The target was a DUF4258 domain-containing protein from the Patescibacteria group, possibly a single domain of it. Its site consisted mostly of beta strands, with charged side chains beside a small hydrophobic patch.

Target sequence: MKILTWTKHSKAKMRQHGLSESRVKRVINHPKRVEEGIADKTVALMQPAGTTKHPYEVWVMLQDTAKRRNIVSAWRYPGKTKSGEPLPPEILREFQSAPRF

The binder was a nanobody, numbered here sequentially rather than by an antibody scheme.

Starting sequence: QWQLVESGGGLVQAGGSLRLSCTASGRSLRIYVYGWYRQTAGNEREWVAYIINGIFEIYADSVKGRFTISRDNAKNTVYLQMNSLKPEDTAVYYCAADSNRGTIVVDGDNFDSWGQGTPVTVSS

Predicted complex (target, then binder):
């Protein structure tokens, strides 16, 4: 079991997007997709959310070590992305803006 | 030319443990993700666990807390430690791997390389 830690950036993003620690943990425990992050040993997890009429996605970026899971960012994306297609620029900017340890 | 070879399957009583191994051989590229899947008769293969970029582990709900995926880079080997086995865990277990970095769709079509499978039977 890994110890969760939270960066200052992730906490700021969570406040900005109205995401609780509990909501972020639900994405971590039940992701629909995992995307490769930019920095070494990082992943971005996505869980679909919202309604059929108003879909969105909740994204969480993690950087793992053997004993620690560091939440480096989290956000809401208003819409749906498809696997196998380039990610929208808004999401790519989130990947790039996350801290690199 | 490369391939995945599973081992460690067999017959075990409910509540018992098995450790599956999967070794990649003949390859020249670093493996980005390993997965374990399983298949019961008459059903599609189902996802069990991934280990991504050598460190990020995720598990199907049915095995969380009982199964552990791990990797030995030096041996190009991934393991599945299966504890507290139930008759419902009876299946042919398949190892999968992909060297291409990219998107992993949980319980989706992610892999271009598969082993031939190792049968596991859990008796009551």
């Amino acid at each position: 079991m890994k110890i969760l830690t939270w960066t200052k950036h992730s906490k700021a993003k969570m406040r900005q997007h109205g995401l609780s620690e509990s909501r972020v943990k639900r994405v971590i425990n039940h992701p629909k997709r995992v995307e490769e992050g930019i920095a070494d040993k990082t992943v971005a997890l996505m869980q679909p959310a919202g309604t059929t009429k108003h879909p969105y996605e909740v994204w969480v970026m993690l950087q793992d070590t053997a004993k620690r899971r560091n939440i480096v960012s989290a956000w809401r994306y208003p819409g749906k992305t498809k696997s196998g297609e380039p990610l929208p620029p808004e999401i790519l900017r989130e990947f790039q803006s996350a801290p690199r340890f | 030319q490369w391939q995945l070879v599973e081992s460690g399957g067999g017959l075990v009583q409910a509540g018992g443990s098995l450790r599956l191994s999967c070794t990649a051989s003949g390859r020249s590229l670093r493996i980005y993700v390993y997965g374990w899947y399983r298949q019961t008769a008459g059903n599609e293969r189902e996802w069990v666990a991934y280990i991504i970029n050598g460190i990020f582990e995720i598990y199907a709900d049915s095995v969380k807390g009982r199964f552990t995926i791990s990797r030995d880079n030096a041996k190009n080997t991934v393991y599945l430690q299966m504890n507290s086995l139930k008759p419902e865990d009876t299946a042919v277990y398949y190892c999968a791997a992909d060297s291409n970095r990219g998107t992993i769709v949980v319980d989706g079509d992610n892999f271009d390389s598969w082993g031939q499978g190792t049968p596991v039977t859990v008796s009551s």

Every structure and binding verdict here is a prediction drawn from a modelled interface, not a measurement.

At the start, the binder's CDR3 loop ran along a target strand, with Ile104 and Val106 forming backbone hydrogen bonds to target Val34 and Lys32. Binder Thr103 hydrogen-bonded to target Glu35, and binder Arg101 formed a salt bridge with target Glu36. In CDR2, Phe56 rested on a patch that included target Val34, Val43 and Leu45. Each candidate was made from the best design so far, called the template.

Taken on its own, N53R in CDR2 appeared to disfavor predicted binding strongly. Binder Asn53 had only grazed target Lys41, whereas the arginine formed a salt bridge with target Glu36. Binder Arg101 stopped packing against that glutamate, so the arginines may have competed for it.

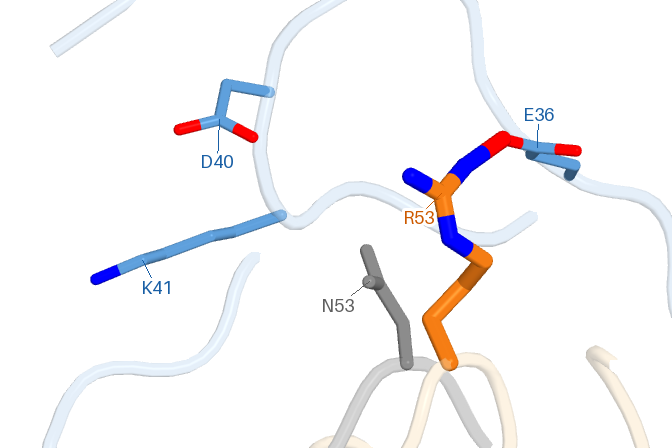
The N53R edit is shown with the old side chain in gray, the new one in orange, and target Glu36, Asp40 and Lys41 in blue. Dashes in these pictures mark polar contacts in a single prediction; a bond that most other predictions lack is treated as absent in the text.

In modelled binding, the I104Y candidate underperformed the template by a wide margin. Binder Ile104 had paired its backbone with target Val34, but with tyrosine there the nanobody could not be placed reliably. The ring was perhaps too bulky for this position.

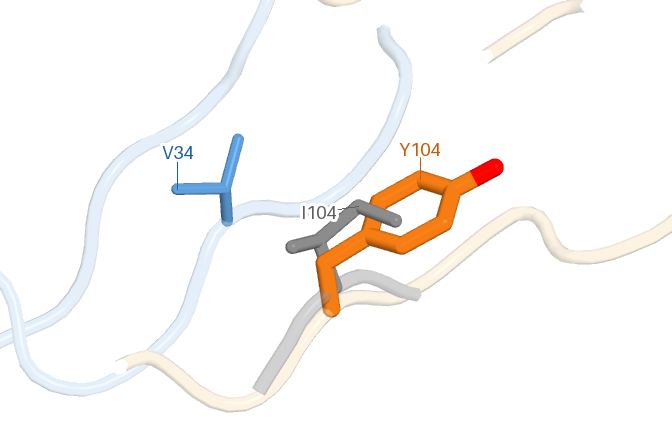
The I104Y edit is shown beside target Val34.

Versus the template, the I52L candidate was predicted to be the stronger binder. This CDR2 side chain moved from target Val34 to Glu36, which also gained hydrogen bonds from binder Asn53 and the backbone of binder Gly102. Binder Ile55 settled against target Val43 and gave up its backbone bond to target Lys2, while binder Arg101 lost its hold on Glu36. The new arrangement seemed to be worth more than the lost salt bridge, and I52L was carried forward.

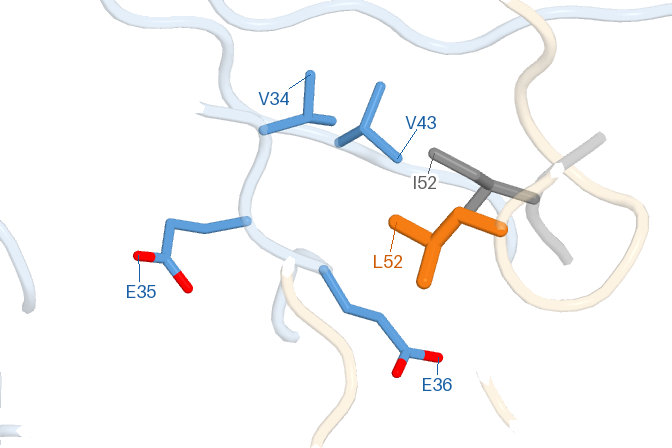
The I52L edit is shown with target Val34, Glu35, Glu36 and Val43.

When Y32F was introduced in CDR1, the computed verdict for binding was impairment. Phenylalanine leaned on target Glu36, which the tyrosine had hardly reached, but binder Leu52 and Asn53 lost their contacts with it. Binder Ile55 left target Val43 for Lys2, Asp64 and Thr65. Removing the hydroxyl apparently undid much of the arrangement that had come with I52L.

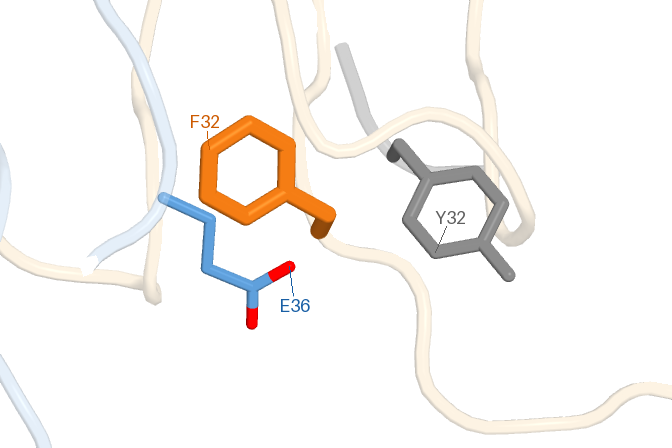
The Y32F edit is shown beside target Glu36.

Introduced into the template, L52K was a setback for predicted binding. Lysine kept the contact with target Glu36, added a salt bridge to it and reached target Val43. However, binder Ile55 came off Val43, and binder Gly102 lost its backbone bond to Glu36. The charge pair probably did not repay those losses.

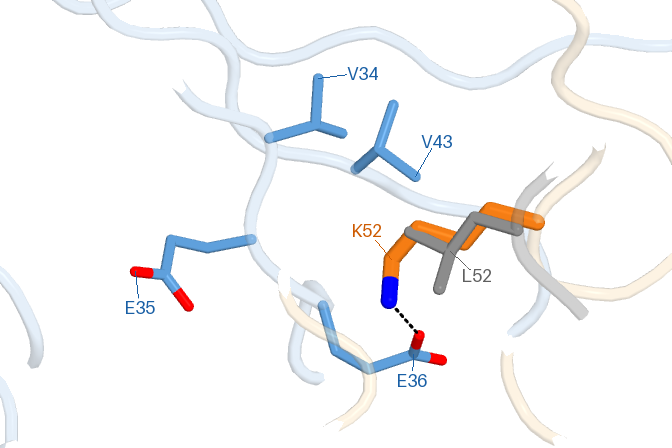
The L52K edit is shown with target Val34, Glu35, Glu36 and Val43.

Taken on its own in the template carrying Leu52, N53R appeared neutral for modelled binding. A hydrogen bond to target Glu36 gave way to packing and a salt bridge. Binder Arg101 had already left that glutamate, which may explain why the earlier penalty vanished: an edit's effect depends on its neighbors. The template kept Asn53.

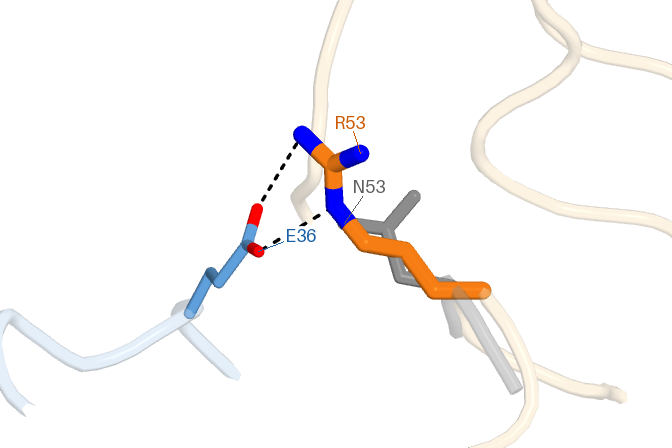
The N53R edit is shown beside target Glu36.

The I104L candidate's predicted binding fell short of the template's. Like isoleucine, leucine bonded to the backbone of target Val34 and lay against that residue. Yet binder Leu52 and Ile55 lost their packing on target Glu36 and Val43, suggesting that different branching in CDR3 had disturbed CDR2.

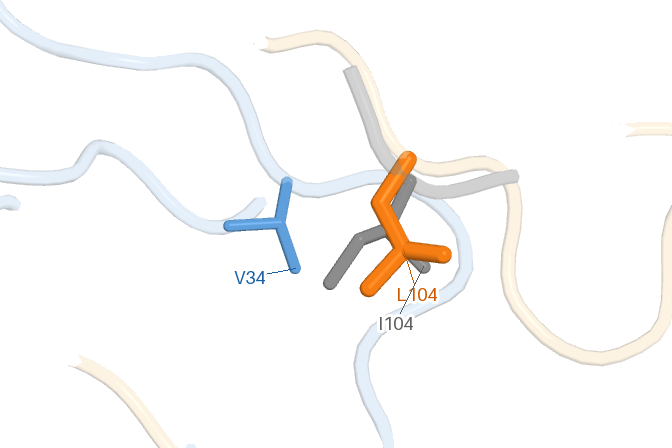
The I104L edit is shown beside target Val34.

Compared with the template, the G102A candidate was expected to bind more strongly. Alanine preserved this CDR3 position's backbone bond to target Glu36 and added packing against the same residue. Its methyl group may also have steadied the loop, since alanine allows fewer backbone conformations than glycine. G102A joined I52L in the template.

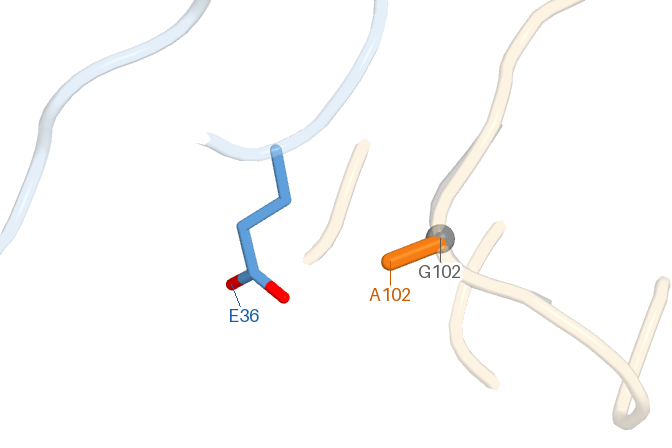
The G102A edit is shown beside target Glu36.

With I104Y introduced into this new template, the prediction was severe impairment. Binder Ile104 had supplied both a backbone bond and packing at target Val34, while the tyrosine version again had no trustworthy placement. The intervening edits apparently had not made room for a ring.

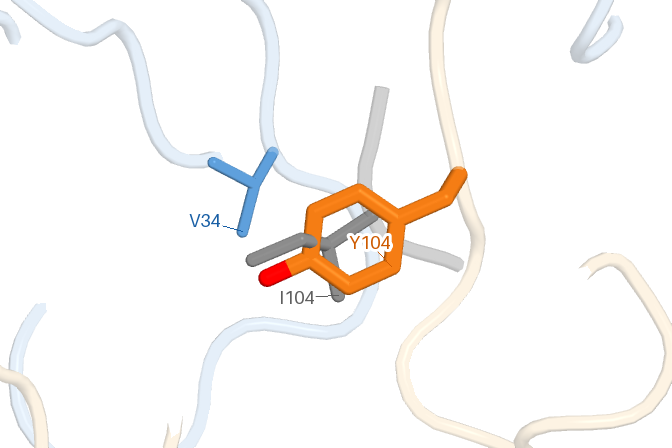
The I104Y edit is shown with target Val34.

In CDR2, F56Y was a neutral change for computed binding. Tyrosine covered target Val34, Val43 and Leu45 as phenylalanine had, although binder Lys64, in the framework, lost its hydrogen bond to the backbone of target Asn29. The patch seemed to accept either aromatic ring, and Phe56 stayed.

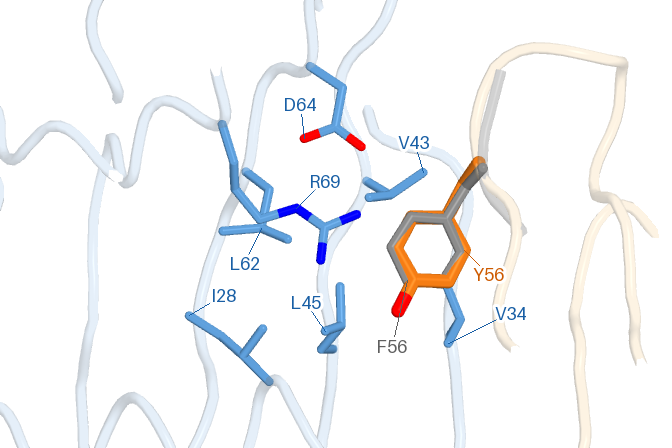
The F56Y edit is shown among target residues including Val34, Val43, Leu45 and Leu62.

By itself, I55G appeared to disfavor predicted binding. Binder Ile55 had rested against target Lys41 and Val43, whereas glycine made no lasting contact. Binder Gly54 took over from Asn53 in bonding to target Glu36, and binder Val106 gained contact with target Pro31, but binder Ile104 no longer packed against target Val34. The lost hydrophobic contact likely outweighed the gains.

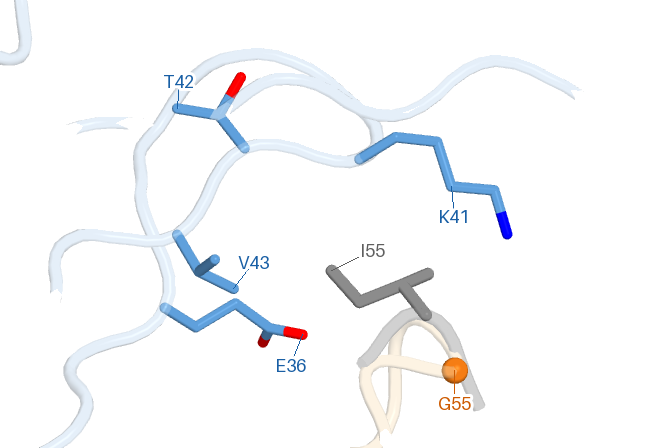
The I55G edit is shown with target Glu36, Lys41, Thr42 and Val43.

The T103A candidate's modelled binding lagged far behind the template's. Binder Thr103 had lain against target Arg33 and Glu35 and hydrogen-bonded to the latter. Alanine is smaller and has no hydroxyl, which plausibly removed an anchor, although the resulting complex was too uncertain to interpret.

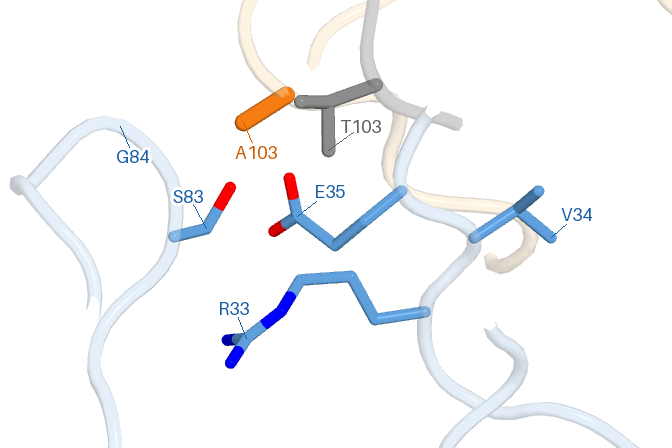
The T103A edit is shown with target Arg33, Val34, Glu35, Ser83 and Gly84.

Versus the template, the V106Y candidate was predicted to be much the weaker binder. Binder Val106 had held target Lys32 through backbone hydrogen bonding and packing, and no dependable binding geometry emerged with tyrosine. A compact, beta-branched residue may suit this strand pairing better than a large ring.

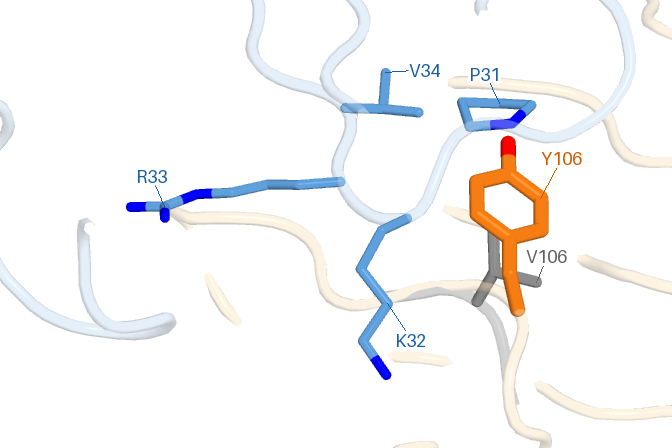
The V106Y edit is shown with target Pro31, Lys32, Arg33 and Val34.

When D107S was introduced in CDR3, the computed verdict was a large impairment. Binder Asp107 had only brushed target Lys32, and serine made no stable contact. Further away, binder Phe56 shifted from target Val34 and Leu45 to Lys41, Thr42 and Asp64. The local contacts did not explain the loss, but the aspartate may have supported the binder's own shape.

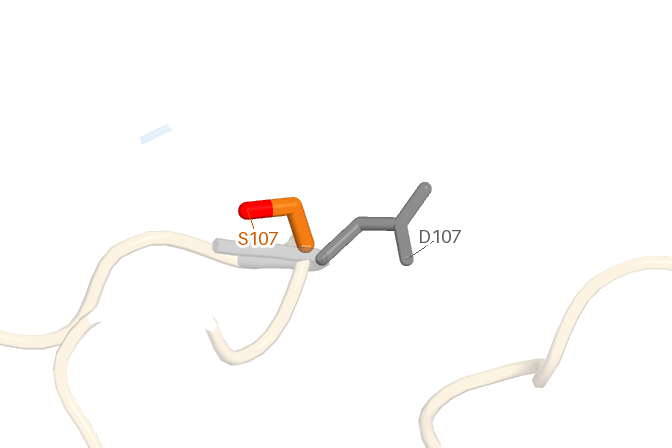
The D107S edit is shown with no target residue close enough to be drawn.

Placed in the template, N53S was a setback for expected binding. Serine hydrogen-bonded to target Glu36 as asparagine had, while binder Lys64 lost its bond to target Asn29. That same loss had been tolerated with F56Y, so the contacts offered no clear explanation.

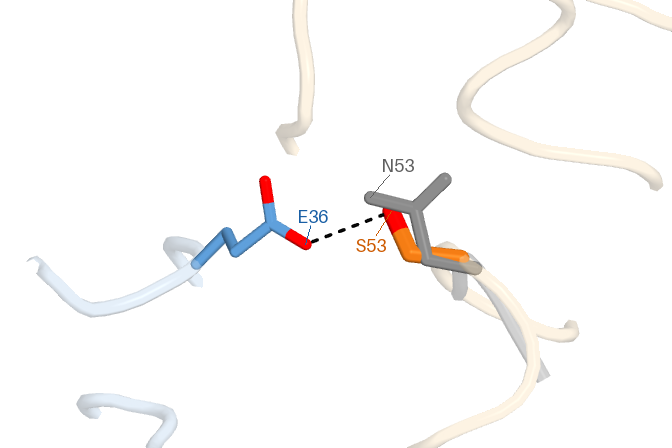
The N53S edit is shown beside target Glu36.

Taken alone, I104V appeared to weaken modelled binding greatly. Valine retained the backbone bond to target Val34 but no longer packed against it, while binder Val106 picked up target Pro31. Together with the leucine and tyrosine results, this suggested that the position depended on both the length and the branching of isoleucine.

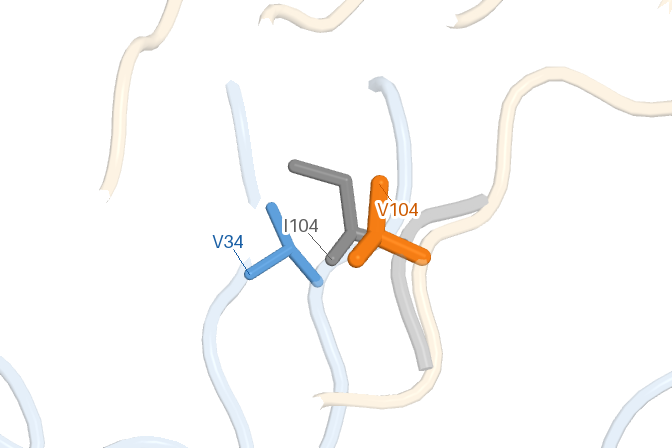
The I104V edit is shown beside target Val34.

The V105E candidate's predicted binding paralleled the template's. Glutamate kept the valine's contact with target Arg33 and added packing and a hydrogen bond at target Ser83. The cost of stripping water from a charged group may have cancelled the gain, and Val105 stayed.

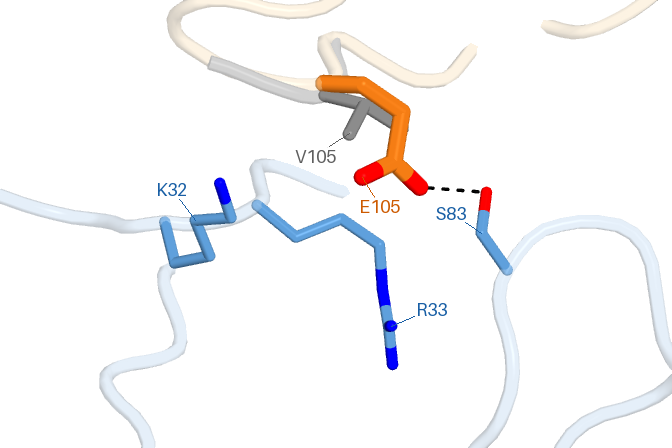
The V105E edit is shown with target Lys32, Arg33 and Ser83.

Against the template, the F56L candidate was expected to bind far more weakly. Leucine still touched target Val34, Val43 and Leu45, so a change of partners was not the explanation. Since tyrosine had been tolerated, a broad aromatic face probably covered this patch more fully than leucine could.

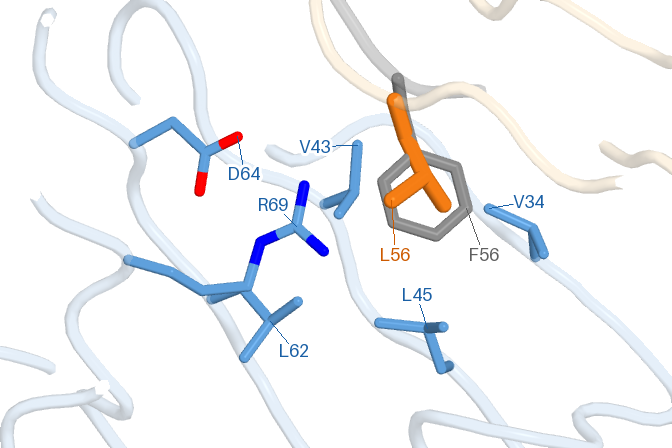
The F56L edit is shown among target residues including Val34, Val43, Leu45 and Leu62.

The best design overall carried I52L and G102A. It was predicted to bind far better than the starting nanobody, and its interface was modelled with confidence.

Final sequence: QWQLVESGGGLVQAGGSLRLSCTASGRSLRIYVYGWYRQTAGNEREWVAYILNGIFEIYADSVKGRFTISRDNAKNTVYLQMNSLKPEDTAVYYCAADSNRATIVVDGDNFDSWGQGTPVTVSS

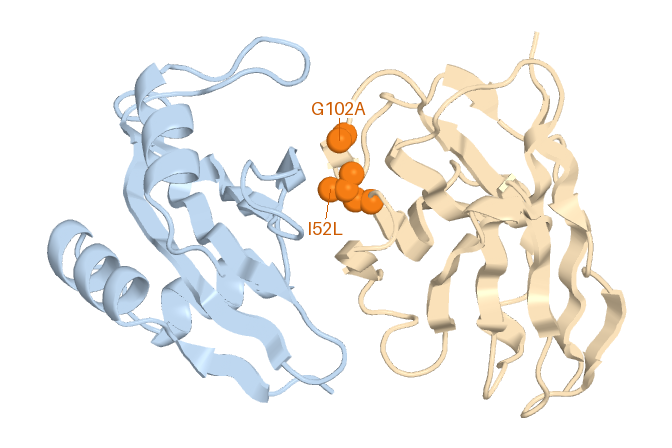
The whole final complex is shown with the target in pale blue, the binder in pale orange, and the I52L and G102A side chains as orange spheres.

For this target, the predictions favored a CDR3 that paired its backbone with target Lys32, Val34 and Glu36 through binder Val106, Ile104 and Ala102. Along that stretch they preferred alanine over glycine at 102, threonine at 103 to hydrogen-bond with target Glu35, isoleucine specifically at 104, and compact valine at 106. Position 105 accepted valine or glutamate. In CDR2, they favored Leu52 and Asn53 around target Glu36, hydrophobic Ile55 against target Val43, and an aromatic ring at 56 over target Val34, Val43 and Leu45.

The predictions argued against bulky rings at binder positions 104 and 106, against trimming the side chains at 53, 55, 56, 103 or 104, and against treating binder Tyr32 or Asp107 as expendable because they made little contact. New salt bridges to target Glu36 brought no predicted gain, and the modelled site instead rewarded close-fitting side chains that preserved the backbone pairing.